# Substitutions in an antibody Fv against an Enterobius vermicularis spore coat protein

The target, spore coat protein from Enterobius vermicularis: MINQKYVDGCAATPAADCTCNINPVDLFLNFAVTGPTTDANGCDSYTATCTCTAGNTNCQVQLFDAVALGGNNVGNVPFTGTLTMTVTCPPGSDGLFFRGTLTSGATSTTINNFMSANCVNA

The starting Fv, numbered sequentially along each chain: VH: DVQLVESGGGLVQPGGSRKLSCAASGFTFSDYDMHWVRQAPEMGLEWVAYIDSDGNQKYYGDTVKGRFTISRDNPKNTLFLQMTSLRSEDTAMYYCARGLNSSDSRGGFMEYWGQGTSVTVSS VL: NIMLTQSPSSLAVSAGERVTMSCKSTQSLSNYDGSQNYFAWYQQKPGQSPKLLIYWASTRDSGVPDRFTGSGSGTDFTLTINSVQPEDLAVYYCHQVLIGSTFGGGTKLEIK

The two are predicted to dock like this:
Amino acid sequence: MINQKYVDGCAATPAADCTCNINPVDLFLNFAVTGPTTDANGCDSYTATCTCTAGNTNCQVQLFDAVALGGNNVGNVPFTGTLTMTVTCPPGSDGLFFRGTLTSGATSTTINNFMSANCVNA
Amino acid sequence: DVQLVESGGGLVQPGGSRKLSCAASGFTFSDYDMHWVRQAPEMGLEWVAYIDSDGNQKYYGDTVKGRFTISRDNPKNTLFLQMTSLRSEDTAMYYCARGLNSSDSRGGFMEYWGQGTSVTVSS
Amino acid sequence: NIMLTQSPSSLAVSAGERVTMSCKSTQSLSNYDGSQNYFAWYQQKPGQSPKLLIYWASTRDSGVPDRFTGSGSGTDFTLTINSVQPEDLAVYYCHQVLIGSTFGGGTKLEIK
């Protein structure tokens, strides 16, 4: 049935909700944040970058599961040079929690379920 | 014992500036996140600002963002609130408060509070 | 912005009675798996600074009597005082720290 195929393909299965409902621009401290753009899956995506100053030995990204004040640390990612984090809101997050893929050189780490971040350049 | 003592309040003209201080003792000041919270006369509590233990993360309430600056001097065990462009609605008792920090969480809850310092913005 | 609504705004009870007060949030205060709620209760006695009572929705701060019980999750939170004492005369504030920081408007408890 043409109706069944059209309906099932267009109306009967809602797209996964991968829109971000919180904005990382003010939530990720000491990052340069760009976006949103649309990724290959049609989802909101941000790019956040920070740079470890040459000679600094304690550069890391800290990720927290709340904005600012009560958050638990959910990840510490050490890095050198420039770190780039690709940030999305996966289905099931209600757009309130991020997934980040953090890349520095050849190293890549994925952290889920955070709302805010800080880049420590020390 | 934990002590937090605010100072620097008083009467100020609208559009003026004021810097509040909070002297901390009885604990390792540099281990704790700190807050400013205000309470207008006969009113409830309003969170004003937060600073983490190292002074690297700072957050502000929407009503003071752009006008107030939180800072700390860890060697001197002192927290500051620099207020500028003061308005009559900034009239309040200003408390400093110590966050309830743990090894893996920020000190968003406020375990110890000072006695407050009063700021009155009036022509 | 997360708003917190406390009810009732005031109440009066006799010493020894059980008191329950409510705080409702405009959005869930739970972390991603529901294991923690970014919520606290504070007590402010007349002429005094606020004092932390309960954090993480149900954990009593050090020195808080066990007659104080925090409960609830998500959007609905309750402070219960099992047998009210005269020294419990205060305004009680709820507080969220999931997104920024917001206090509720307060519940005033009077004795008698």

All structures and changes in binding described here were computed, not measured.

## CDR-L1 and the CDR3 loops

The first variant changed heavy Asp104 to Tyr and light Tyr38 to Gln. Asp104 had made a backbone hydrogen bond with target Asn73, while Tyr38 had hydrogen-bonded to target Asp65 and Asn72 and packed against Ala66 and Gly70. The predicted hold was about as firm as that of the starting design, which remained the best design so far. Tyr104 kept the backbone bond, which needs no particular side chain. Gln38 bonded to the backbone of target Gly71 instead, perhaps offsetting the lost contacts.

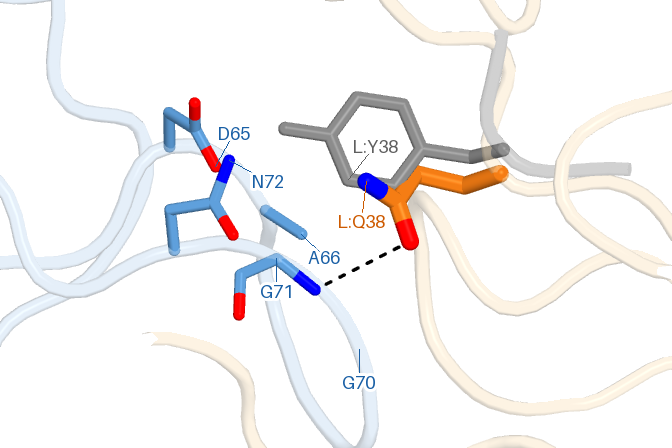
Light Tyr38 to Gln near target Asp65, Gly71 and Asn72, with the old side chain gray, the new one orange and target residues blue. Throughout, dashed lines are the polar contacts of just the one model drawn; a bond that most other predictions lack is treated as absent in the text.

Next came light Gln36 to Gly and light Gly100 to Tyr, at residues that had hydrogen-bonded to target Asn72 and the Val67 backbone, respectively. This variant was predicted to bind much like the best design so far and was not kept. Both bonds disappeared, but Tyr100 packed against target Leu27 and light Ile99 shifted from Val67 to Ile22. New hydrophobic contact may have balanced the polar losses.

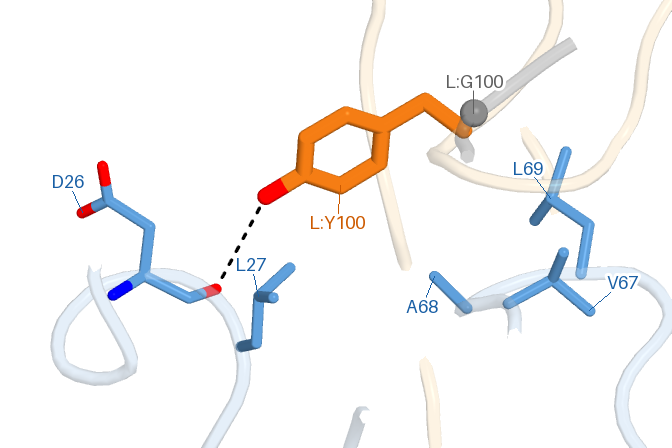
Light Gly100 to Tyr beside target Leu27 and Val67.

Heavy Arg106 to Phe was paired with heavy Gly108 to Leu. Arg106 had packed against target Phe64 and Ala68 and hydrogen-bonded to Ala66, Ala68, Gly71 and Ser116; Gly108 had bonded to the Leu69 backbone. Predicted affinity sank below the best design so far, and the complex could not be modelled reliably. Phenylalanine cannot replace arginine's side-chain hydrogen bonds, and leucine may have crowded the loop.

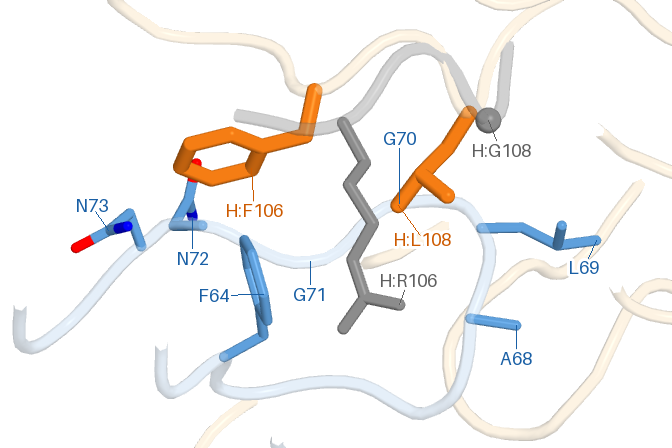
Heavy Arg106 to Phe and Gly108 to Leu, laid onto the earlier pose near target Phe64, Ala68 and Leu69.

## CDR-H2 and the light-chain loops

Another variant changed heavy Gln57 to Thr and light Tyr32 to Thr. Gln57 had rested on target Leu29 and Asn118, and Tyr32 on target Phe97 and Asn113. The target was expected to be bound worse than by the best design so far. No dependable structure emerged, though short threonines might fail to reach either patch.

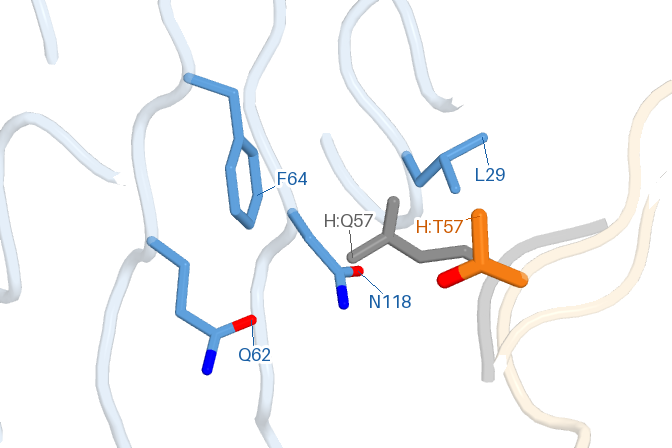
Heavy Gln57 to Thr near target Leu29, Phe64 and Asn118.

Heavy Ser105 to Leu and light Ile99 to Leu followed. Ser105 had lain against target Asn72, and Ile99 against target Val67 and Met115. Predicted recognition deteriorated, and the binding position became uncertain. A greasy leucine may suit the polar Asn72 poorly, but this pair alone could not assign the blame.

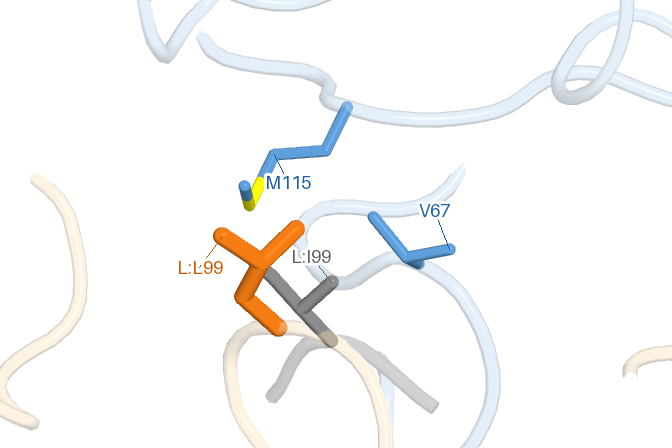
Light Ile99 to Leu beside target Val67 and Met115.

Light Ile99 to Phe was then combined with light Ser101 to Ala, again altering the contact with target Val67 and Met115, along with a serine that had touched target Leu69. Introducing them lowered the computed affinity and left no trustworthy model. The rigid ring may have been too bulky, although the lost serine hydroxyl could also have mattered.

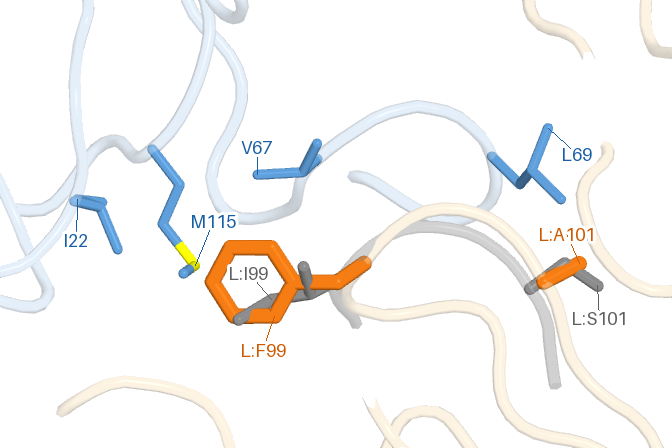
Light Ile99 to Phe and Ser101 to Ala near target Ile22, Val67, Leu69 and Met115.

Heavy Asp104 to Phe and light Tyr38 to Phe revisited the residues bonded to target Asn73 and to target Asp65 and Asn72. Judged against the best design so far, still the starting one, the predicted hold was looser, with no clear placement. Since an aromatic had been tolerated at heavy 104, suspicion fell on light 38, where tyrosine and glutamine can form side-chain hydrogen bonds and phenylalanine cannot.

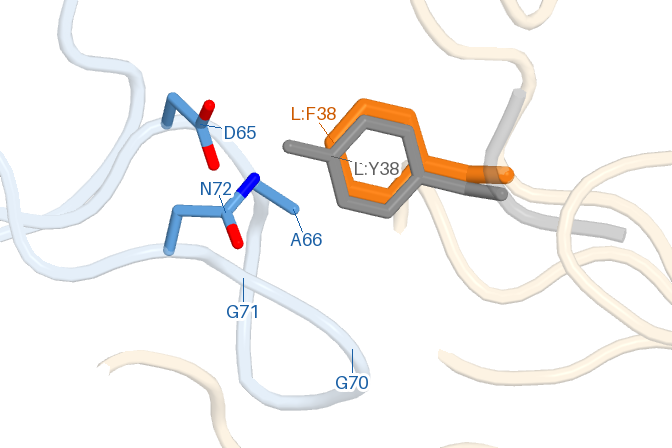
Light Tyr38 to Phe near target Asp65 and Asn72.

## Around target Val67 and Leu69

The next variant changed heavy Tyr50 to Val and light Gly100 to His. Tyr50 had packed against target Leu69, and Gly100 had bonded to the target Val67 backbone. It was predicted to bind more tightly and became the best design so far. Val50 still touched Leu69, His100 packed against Val67, and heavy Lys65 gained a salt bridge with target Asp26. Hydrogen bonds from heavy Arg106 to target Ser116 and from light Tyr38 to target Asn72 were lost. The smaller valine may have let the target settle differently.

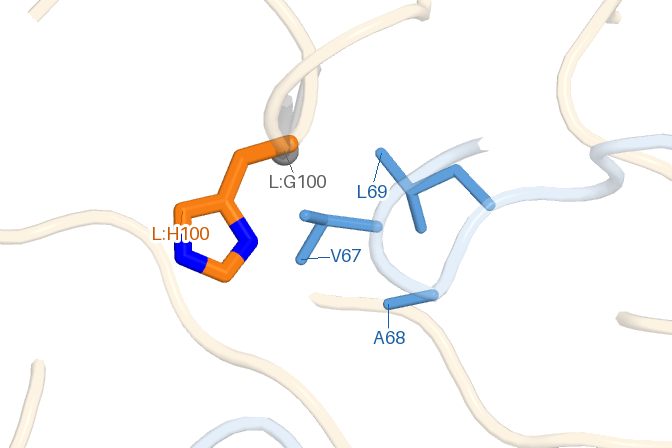
Light Gly100 to His beside target Val67, Ala68 and Leu69.

On this new background, heavy Val50 to Tyr was joined by heavy Gly107 to Ser. Val50 had packed against target Leu69, which Gly107 only grazed. Predicted affinity fell below the best design so far. Tyr50 touched both target Ala68 and Leu69, while Ser107 remained marginal. The added contacts did not explain the decline, though the ring may have fitted less comfortably.

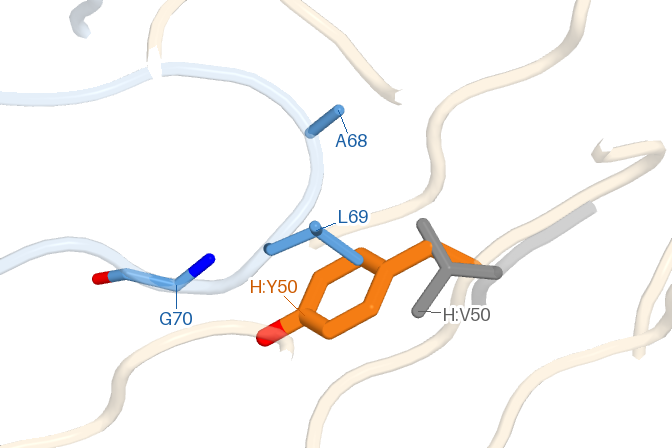
Heavy Val50 to Tyr beside target Ala68, Leu69 and Gly70.

Heavy Val50 to Trp and heavy Gly108 to Leu altered a side chain packed against target Leu69 and a residue bonded to its backbone. Following these substitutions, the target was expected to be bound far worse than by the best design so far, and no credible arrangement was found. Two enlarged residues probably left Leu69 too little room. Both variants carrying Leu108 fared worse, although it was never tested alone.

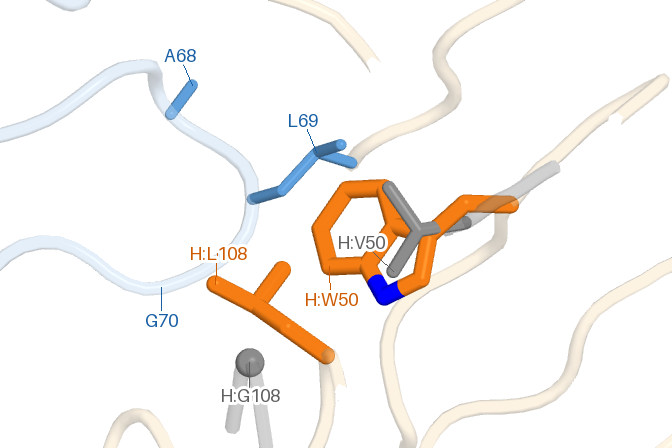
Heavy Gly108 to Leu and Val50 to Trp around target Ala68, Leu69 and Gly70.

## Hydrophobic patches and the interface rim

Heavy Gln57 to Met was tried with light Ile99 to Leu. Gln57 had contacted target Leu29 and Asn118, and Ile99 target Val67 and Met115. Predicted recognition improved, making this the best design so far. Both positions kept their partners, while Met57 added target Phe64 and Leu69 and Leu99 added target Ile22 and Leu27. Flexible, nonpolar methionine plausibly suited its patch better than an amide. Leu99's earlier setback may therefore have come from its companion, heavy Leu105, or from the different background.

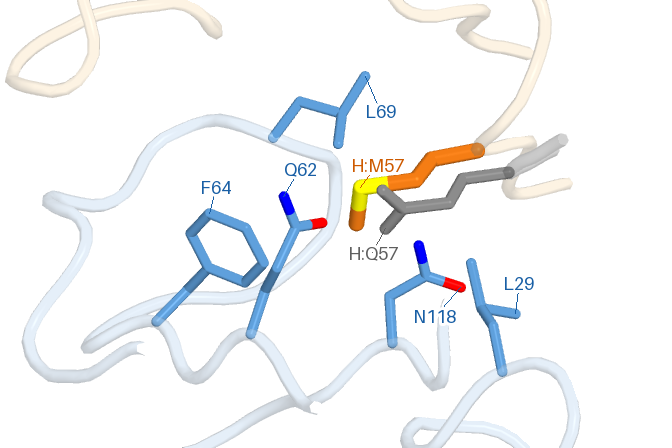
Heavy Gln57 to Met near target Leu29, Phe64, Leu69 and Asn118.

Heavy Gly107 to Ser returned alongside light Leu98 to Ile. Gly107 had only brushed target Leu69; Leu98 had packed against target Phe97 and Met115 and bonded to the Val67 backbone. Introducing them kept the computed affinity about level, and neither was retained. Ile98 traded Phe97 for Ala66, apparently an even exchange, and Ser107 still made little contact. Its tolerance here suggested that Tyr50 had caused the decline when those two were paired.

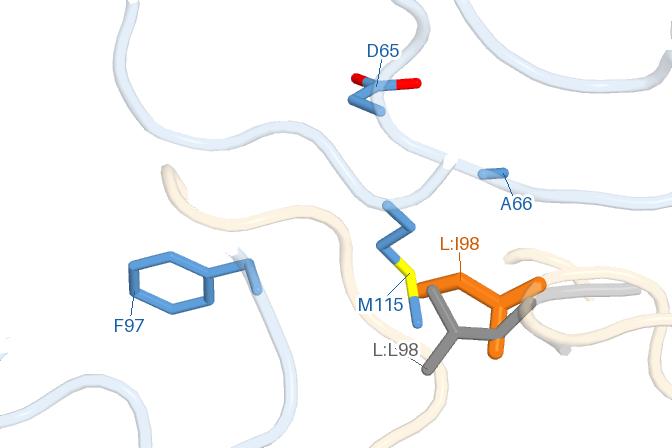
Light Leu98 to Ile near target Ala66, Phe97 and Met115.

Heavy Met57 to Gln and light His100 to Gly restored two starting residues. Met57 had covered target Leu29, Phe64, Leu69 and Asn118, and His100 had packed against target Val67. The predicted hold was looser than that of the best design so far. Gln57 lost Phe64, and Gly100 scarcely reached Val67 and Ala68, so reduced packing at either site could have been responsible.

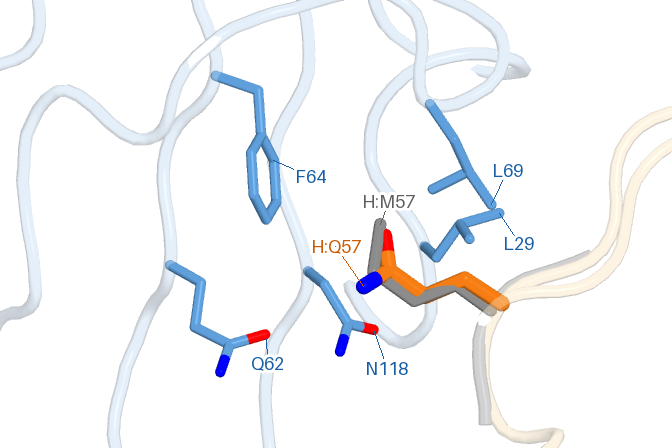
Heavy Met57 to Gln near target Leu29, Phe64, Leu69 and Asn118.

Heavy Asn101 to Ser and light Ser30 to Asp lay at the margins: Asn101 had no consistent target contact, and Ser30 only skimmed target Phe97. This variant was predicted to bind more tightly and became the best design so far. Neither residue gained a contact, although light Tyr32 now packed against target Asp65. The contacts offered little explanation; an indirect effect on loop shape was possible.

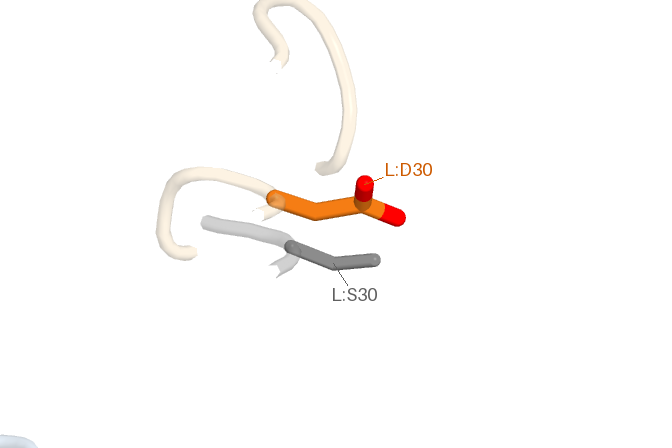
Light Ser30 to Asp, with no target residue close enough to be drawn.

## The assembled interface

That variant was the best overall, predicted to bind far better than the start, with a confidently modelled interface. It carried heavy Val50, Met57 and Ser101 and light Asp30, Leu99 and His100.

Its sequence: VH: DVQLVESGGGLVQPGGSRKLSCAASGFTFSDYDMHWVRQAPEMGLEWVAVIDSDGNMKYYGDTVKGRFTISRDNPKNTLFLQMTSLRSEDTAMYYCARGLSSSDSRGGFMEYWGQGTSVTVSS VL: NIMLTQSPSSLAVSAGERVTMSCKSTQSLDNYDGSQNYFAWYQQKPGQSPKLLIYWASTRDSGVPDRFTGSGSGTDFTLTINSVQPEDLAVYYCHQVLLHSTFGGGTKLEIK

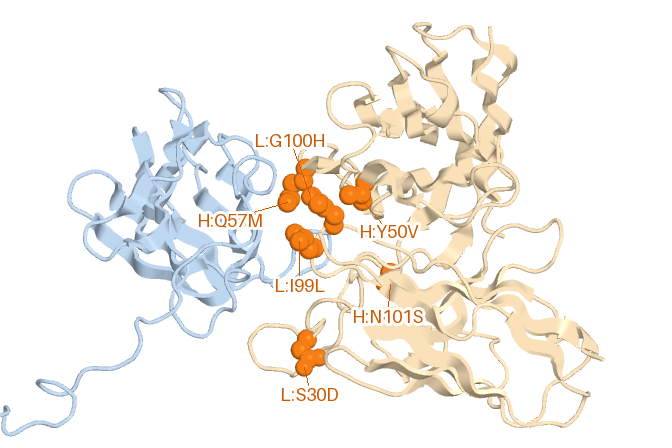
The whole final complex, with the target pale blue, the binder pale orange and side chains that differ from the start as orange spheres.

The predictions favored a binder that enclosed target Val67 and Leu69 and covered the neighboring hydrophobic residues. That meant compact valine at heavy 50, long nonpolar methionine at heavy 57, aliphatic residues at light 98 and 99, and a ring such as histidine at light 100. Heavy Tyr59 packed across target Leu27, Leu29, Val67 and Leu69, while light Tyr32 covered target Phe97. Polar contacts completed the site: light Tyr38 with target Asp65, light Gln36 with target Asn72, and heavy Lys65 with target Asp26.

The predictions disfavored variants with bulk at heavy 50 or 108, threonine at heavy 57 and light 32, leucine at heavy 105, or phenylalanine at heavy 106, light 38 or light 99. Because substitutions always came in pairs, each single-position preference remained an inference.